# Designing a minibinder against a nuclear transport factor 2 family protein

Our target is a nuclear transport factor 2 family protein from Actinomycetes: MTDTFTEYAPGMLPAPVLAYLDARDASRYSDATALFAADAVVFDDGKTYEGGDAIDAWIRESSTEYTYTSTRIGQELVDDDHAVVLVRLDGDFPGGTVTLRYGFELRDGRIDRLAITV

We start from this minibinder: SRPYTPAERRALRELQRIVREIAREEPGLSASEIAERARERFRERARRDPELRAVYDRLSRSFFGMKFFLANAVRVLQ

This is the structural model for those sequences.
């Protein structure tokens, strides 16, 4: 495993990954949900969300707990169908800042799996 | 940002101890791998500690609370 991030550049990301991050930042929840495959899986905080309805709820509910901004600070392009984005969140939660890894796996131009890790 | 409550600070210190334990036990793990193991070990310790359990349960109901706690805790490895 090689954890080699380069400084963020939006033109480096696969189109569905960029579109997802942009939709989340703009609070366009239906647009964000639509980028997932019908049988996609999200892994976040030790929990698994399977399929469009669960993922849509996760997107909407995870967006409202805290007020924060997201800054994309790096990416690693594993291959055409696998990208990792390093995202810094700054907000009103305890500690005020965190950096998270967003691991995307794509299939047929849609997000098949998203894993958010430390 | 709001400050941690006293119970949260105690829980964070315990989680930081767990992170250090895992890092020593398995020196090749990434921060993400350590955080995953630390979550589970913290859960186990919380079974016998009502204050830690209350924090764990509250953070587990949150979409962000536990992962932010873990992200903070692994900073001791920097």
């Amino acid at each position: 495993m090689t954890d080699t991030f380069t400084e963020y550049a939006p033109g480096m990301l696969p189109a569905p990954v960029l579109a997802y991050l942009d939709a989340r930042d703009a609070s366009r929840y239906s647009d964000a949900t639509a980028l997932f495959a019908a049988d996609a899986v999200v892994f976040d905080d030790g929990k698994t969300y399977e399929g469009g309805d669960a993922i849509d709820a996760w997107i909407r509910e995870s967006s409202t707990e805290y007020t924060y901004t997201s800054t994309r600070i790096g990416q690693e392009l594993v291959d055409d169908d696998h990208a990792v984005v390093l995202v810094r969140l700054d907000g009103d939660f305890p500690g005020g800042t965190v950096t998270l890894r967003y691991g995307f796996e794509l299939r047929d131009g849609r997000i098949d799996r998203l894993a958010i890790t430390v | 940002s709001r400050p941690y409550t006293p119970a949260e600070r105690r829980a964070l210190r315990e989680l930081q101890r767990i992170v250090r334990e895992i890092a020593r036990e398995e020196p090749g793990l990434s921060a993400s791998e350590i955080a995953e193991r630390a979550r589970e070990r913290f859960r186990e310790r919380a079974r016998r500690d009502p204050e830690l359990r209350a924090v764990y349960d509250r953070l587990s109901r949150s979409f962000f609370g536990m992962k932010f706690f873990l992200a903070n805790a692994v900073r001791v490895l920097q």

Every structure and every effect on binding we discuss comes from computation, with no experiment behind it.

## Variant 1

We begin at the binder's N-terminus, changing serine 1 to histidine. Predicted affinity is essentially unchanged. Serine rests against the target's Asp92, and histidine extends that contact to Gly95 and Gly96, apparently to little benefit. The starting design remains our reference, the best so far, on which each new variant is built.

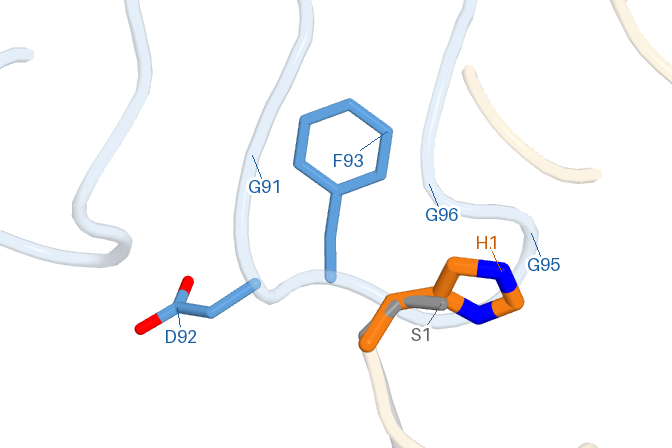
Serine 1 to histidine, with the old side chain gray, the new one orange and target residues, including Asp92, Gly95 and Gly96, blue. Each close-up shows one of several predicted models, with close polar atoms joined by dashes; a bond that most other predictions lack is treated as absent in the text.

## Variant 2

Next we pair phenylalanine 63 to tyrosine with valine 74 to alanine. The complex is predicted to be about as stable as before, so we keep neither. At binder loop position 63, either ring lies against the target's Tyr49, Trp58, Glu61 and Ser62, and tyrosine adds a hydrogen bond to Glu61. That bond may merely replace one with water. Position 74, in helix 4, only grazes target Val118 either way.

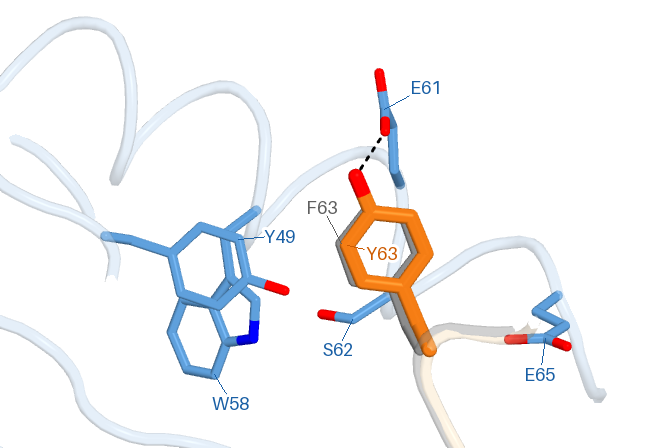
Phenylalanine 63 to tyrosine, beside target Tyr49, Trp58, Glu61 and Ser62.

## Variant 3

What about arginine 2 to leucine? Predicted affinity holds roughly level, and the reference stands. Both residues lean on the target's Pro94 from the binder's N-terminal loop, suggesting that this contact needs no positive charge.

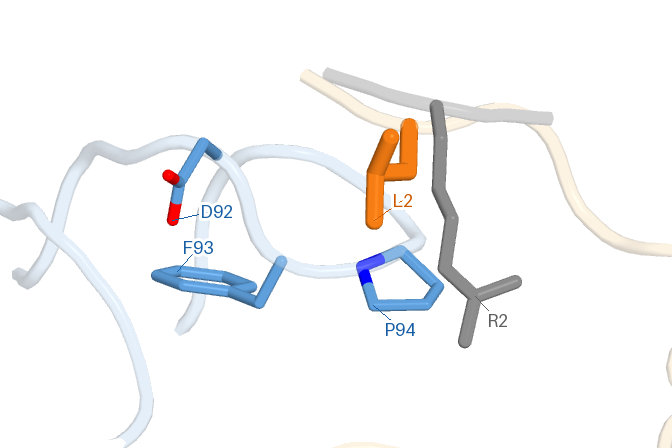
Arginine 2 to leucine, near target Asp92, Phe93 and Pro94.

## Variant 4

In helix 4, we change asparagine 72 to methionine. This is predicted to stabilize the complex, and Met72 enters the reference. Asparagine only brushes the target's Gly95, while methionine brushes Gly95 and Thr97. A flexible, nonpolar side chain may suit this edge of the site, but such faint contacts do not really explain the gain.

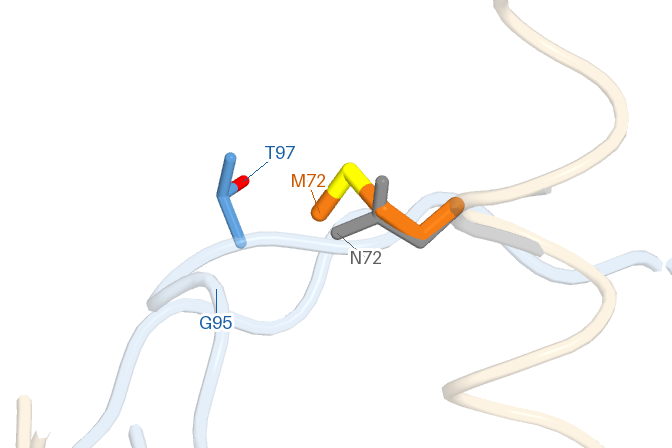
Asparagine 72 to methionine, near target Gly95 and Thr97.

## Variant 5

Now we combine leucine 29 to tyrosine with phenylalanine 68 to tyrosine. Predicted affinity decreases, and both are dropped. Binder loop position 29 has no lasting contact with the target in either form. In helix 4, Phe68 sits against the target's Leu89, Phe93 and Val98, and tyrosine loses Leu89. A hydroxyl plausibly fits this hydrophobic patch poorly, though we cannot separate the two substitutions.

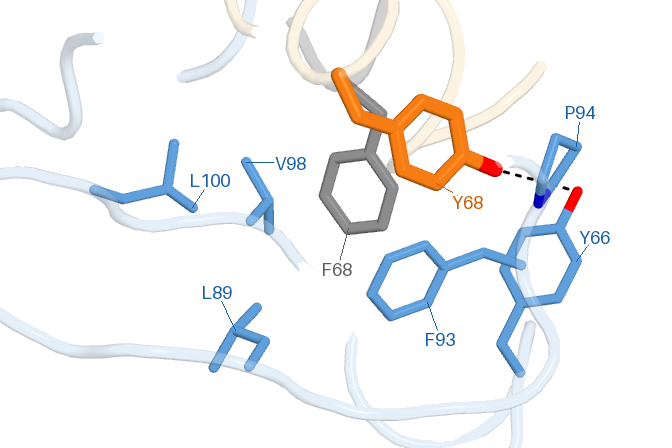
Phenylalanine 68 to tyrosine, among target Tyr66, Leu89, Phe93 and Val98.

## Variant 6

Here the substitutions are arginine 2 to glutamate and, in helix 1, glutamate 8 to aspartate. Together they are predicted to destabilize the complex, so the reference stays. Both positions lose touch with the target's Pro94, although position 8 hardly reaches it to begin with, and the binder's Phe69 and Met72 meet it instead. Since leucine is tolerated at position 2, the trouble could be a new negative charge in the vicinity of target Asp92.

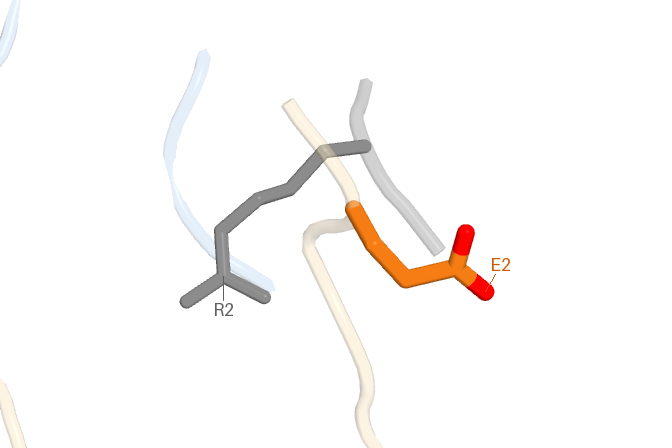
Arginine 2 to glutamate, with the old binder laid onto the new pose and no target residue close enough to draw.

## Variant 7

In the loop before helix 4, we change phenylalanine 63 to glycine and phenylalanine 64 to asparagine. Predicted affinity increases, and we carry both forward.

Gly63 gives up the ring's contacts with the target's Tyr49, Trp58, Glu61 and Ser62. Asn64 leaves target Ser62, Tyr66 and Tyr68, but its side chain hydrogen-bonds to the backbone of Glu65. Meanwhile the binder's Arg2 and Arg58 form salt bridges with that glutamate, and its Phe68 reaches target Tyr68. Shedding two bulky rings may let the binder settle differently, but the credit belongs to the pair.

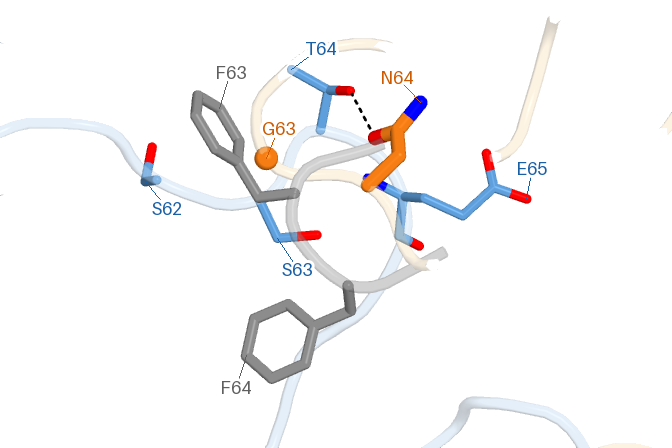
Phenylalanine 63 to glycine and phenylalanine 64 to asparagine, near target Ser62 through Glu65, with the old binder laid onto the new pose.

## Variant 8

We next try arginine 39 to lysine with glycine 63 to proline. The pair is predicted to stabilize the complex and joins the reference.

In helix 2, Lys39 keeps arginine's salt bridge and hydrogen bond to target Asp45. Pro63 nestles against the target's Glu61 and Glu65, where glycine offers almost nothing, and the binder's Asn64 gains hydrogen bonds to target Ser62 and Glu65. Some contacts go, including the salt bridge from binder Arg2. Proline restricts the backbone, so it may hold this loop in a useful shape.

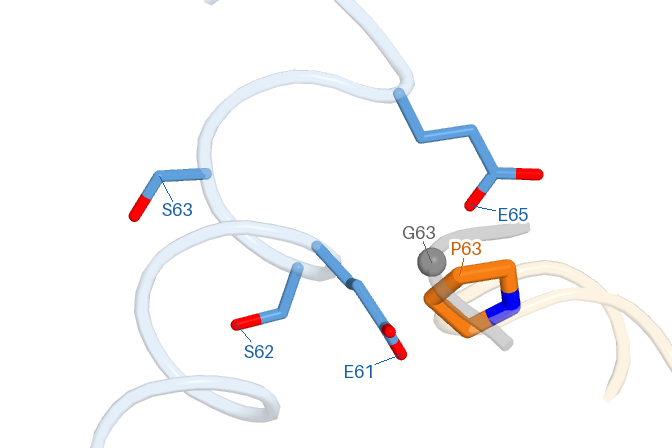
Glycine 63 to proline, beside target Glu61, Ser62, Ser63 and Glu65.

## Variant 9

Take phenylalanine 68 to leucine on its own. Predicted affinity decreases, so phenylalanine stays. Its ring spans the target's Tyr66, Leu89, Phe93 and Val98, whereas leucine reaches only Tyr66 and Phe93. Being hydrophobic seems insufficient here without the size and shape to reach the strand residues.

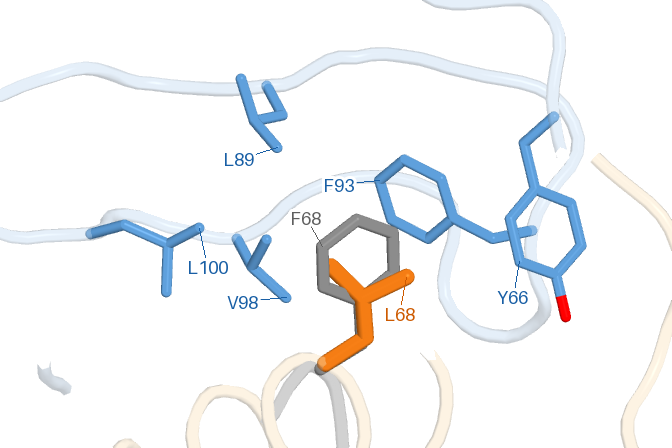
Phenylalanine 68 to leucine, among target Tyr66, Leu89, Phe93 and Val98.

## Variant 10

Back in the loop, we change asparagine 64 to arginine. This is predicted to destabilize the complex greatly, and we discard it. Arginine retains a hydrogen bond to target Ser62 and adds one to Tyr68, but loses asparagine's side-chain bond to Glu65 and its contact with Tyr66. It also brings positive charge near the target's Arg24, which probably repels it. Farther off, binder Lys39 loses its hold on target Asp45.

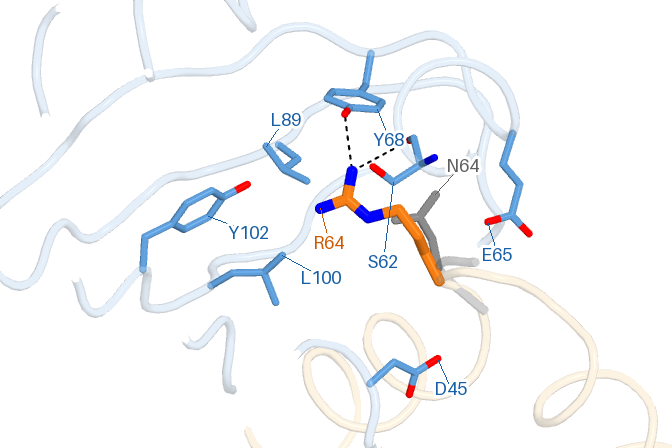
Asparagine 64 to arginine, with target Asp45, Ser62, Glu65 and Tyr68.

## Variant 11

Now come serine 32 to glutamine, in helix 2, and lysine 67 to tyrosine, in helix 4. Predicted affinity decreases sharply, and neither is kept. Glutamine preserves serine's hydrogen bond to the backbone of target Val118. Tyrosine spreads over the target's Asp45, Leu100 and Ile116 through Val118, but cannot make lysine's salt bridge to Asp44. The missing charge pair is a likely cause, although two things change at once.

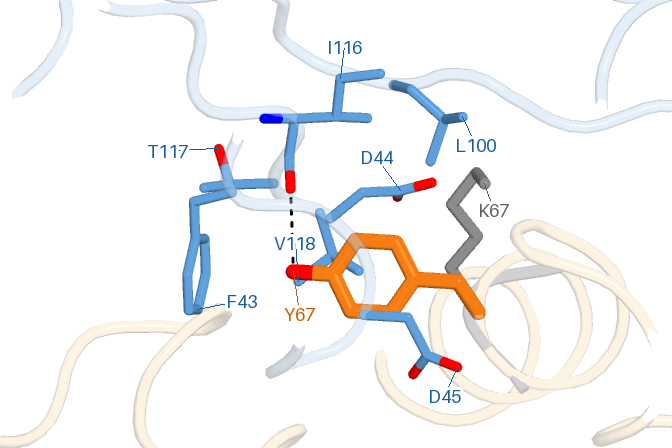
Lysine 67 to tyrosine, with target Asp44, Asp45, Leu100 and Ile116.

## Variant 12

We combine serine 32 to aspartate with phenylalanine 68 to leucine. The prediction is a destabilized complex, leaving the reference in place. Aspartate touches the target's Thr117 but loses the hydrogen bond to Val118, and leucine again misses Leu89 and Val98. Because that leucine is unfavorable alone, we learn little about the aspartate.

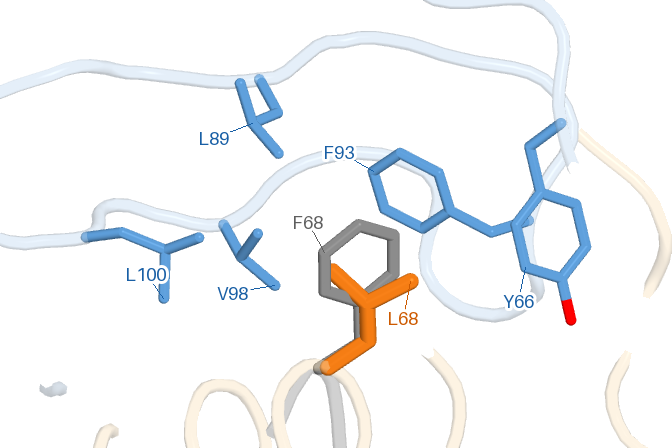
Phenylalanine 68 to leucine, near target Tyr66, Leu89, Phe93, Val98 and Leu100.

## Variant 13

Next is a single substitution, lysine 67 to histidine. It is predicted to destabilize the complex severely, so we retain lysine. The salt bridge to target Asp44 becomes a hydrogen bond, and the binder shifts its pose. Histidine touches more of the target, but it is shorter and mostly uncharged, which supports the idea that this site favors a long, positive side chain.

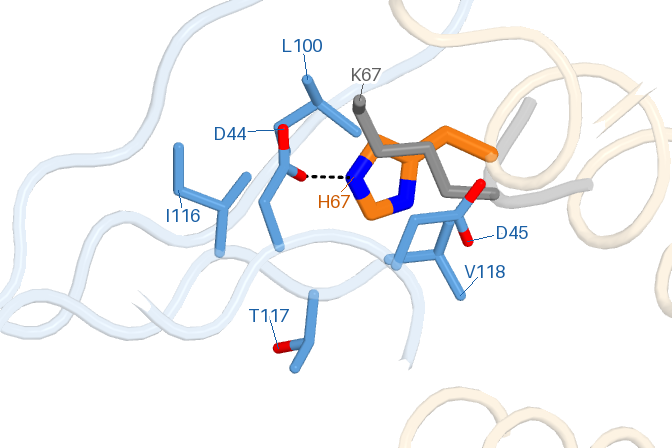
Lysine 67 to histidine, with target Asp44, Asp45, Leu100 and Ile116.

## Variant 14

Changing proline 63 to phenylalanine restores the starting residue. Predicted affinity decreases steeply, and proline stays. The ring regains the target's Tyr49, Trp58 and Ser62, yet the binder's Asn64 no longer nestles against that serine, and its Arg75 loses a hydrogen bond to target Thr97. With Asn64 next door, loop shape seems to matter more than aromatic contact.

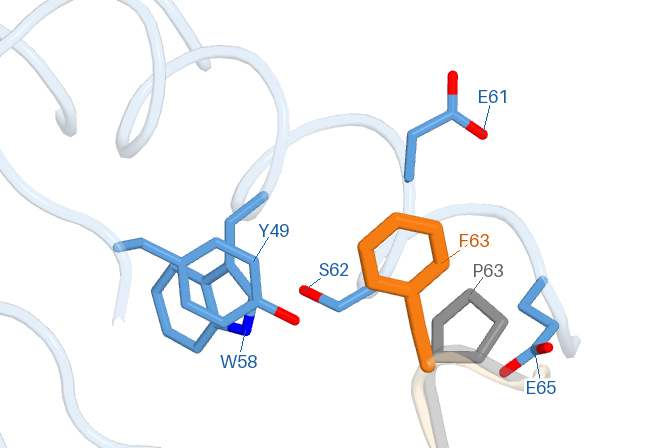
Proline 63 to phenylalanine, beside target Tyr49, Trp58, Glu61 and Glu65.

## Variant 15

Here we pair asparagine 64 to serine with phenylalanine 68 to leucine. There is a large decrease in predicted affinity, and we drop both. Serine still hydrogen-bonds to the target's Glu65 but lets go of Ser62 and Tyr66, while leucine again covers less of the hydrophobic patch. Binder Lys39 also parts from target Asp45. The loss exceeds that for leucine alone, suggesting that asparagine's extra reach matters.

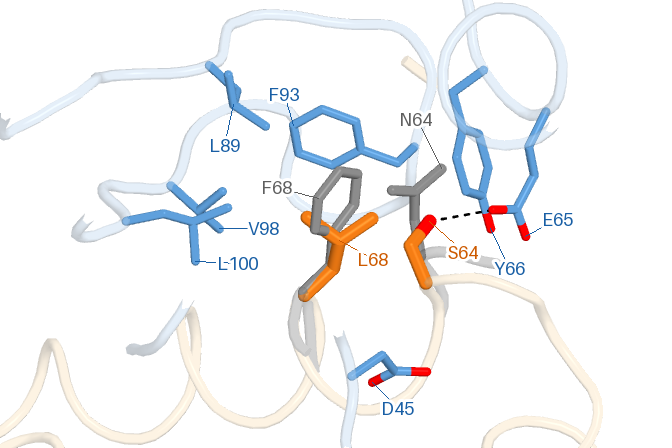
Asparagine 64 to serine and phenylalanine 68 to leucine, with target Glu65, Tyr66, Leu89 and Phe93.

## Variant 16

In the N-terminal loop, we change arginine 2 to serine and tyrosine 4 to isoleucine. These are predicted to destabilize the complex, so the reference holds. Serine keeps contact with the target's Pro94 and adds a hydrogen bond to the backbone of Asp92. Isoleucine, however, only skims Pro94, whereas tyrosine covers Pro94 and Gly95. Aromatic rings stack well on proline, making the lost ring the likelier cause.

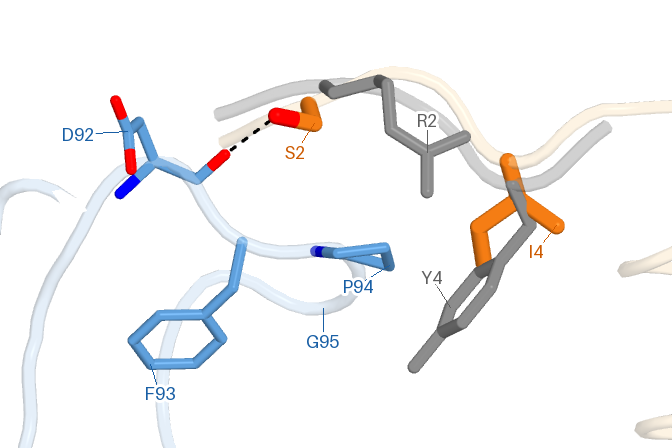
Arginine 2 to serine and tyrosine 4 to isoleucine, beside target Asp92 through Gly95.

## Variant 17

Consider proline 63 to glycine with alanine 71 to glutamate. Predicted affinity decreases greatly, and neither goes forward. Glycine loses proline's contacts with the target's Glu61 and Glu65. In helix 4, glutamate meets target Val98 and Val118 just as alanine does, but sets a charge against nonpolar side chains. A looser loop and a poorly hydrated charge could both contribute.

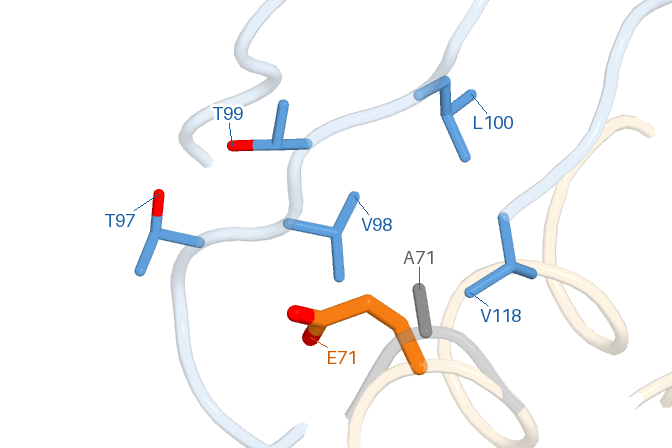
Alanine 71 to glutamate, near target Val98, Leu100 and Val118.

## Variant 18

We change tyrosine 4 to serine and lysine 67 to leucine. The combination is predicted to destabilize the complex strongly and is set aside. Serine abandons the target's Pro94 and Gly95. Leucine still touches target Leu100, but loses Ile116 and the salt bridge to Asp44. The pose shifts, and binder Lys39 releases target Asp45, so both acids lose their positive partners, a plausible part of the cost.

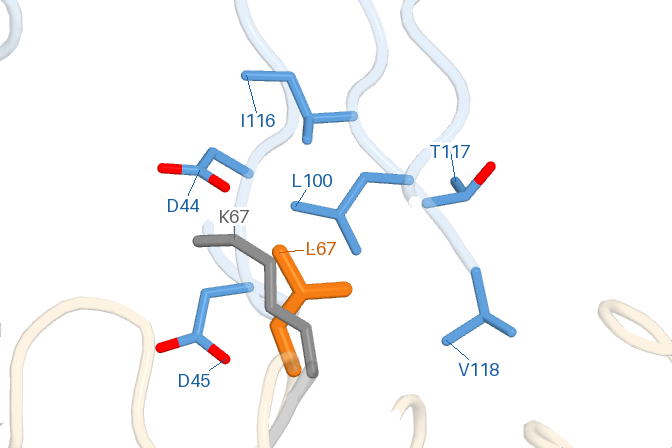
Lysine 67 to leucine, with target Asp44, Asp45, Leu100 and Thr117.

## What the target wants from a binder

The best design overall is variant 8, with predicted affinity far above that of the start. It carries arginine 39 to lysine, phenylalanine 63 to proline, phenylalanine 64 to asparagine and asparagine 72 to methionine, and its interface is modelled with confidence.

Here is its sequence: SRPYTPAERRALRELQRIVREIAREEPGLSASEIAERAKERFRERARRDPELRAVYDRLSRSPNGMKFFLAMAVRVLQ

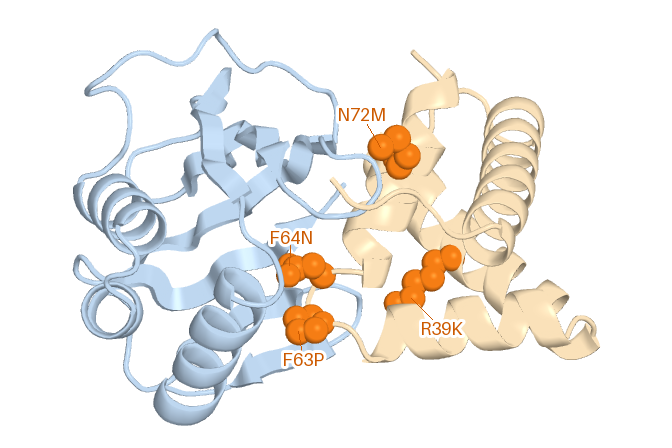
The whole final complex, with the target pale blue, the binder pale orange and side chains that differ from the start as orange spheres.

The predictions favor positive charges facing the target's Asp44 and Asp45, supplied by the binder's Lys67 and Lys39. Every variant that replaces Lys67 fares far worse, even when it gains contacts. Next door, they favor phenylalanine at binder position 68, spanning the target's Tyr66, Leu89, Phe93 and Val98. Leucine falls short there, and tyrosine looks doubtful.

Facing the target's Glu61, Ser62 and Glu65, the preference is for a compact, hydrogen-bonding loop built on the binder's Pro63 and Asn64. In that setting, avoid phenylalanine at 63 and arginine at 64. Methionine is favored over asparagine at binder position 72, for reasons the contacts leave open.

Paired substitutions point more tentatively to an aromatic ring at binder position 4 against target Pro94, no acid at position 2, and a small nonpolar residue at position 71. Throughout, the predictions reward matching charge and shape more reliably than simply touching more of the target.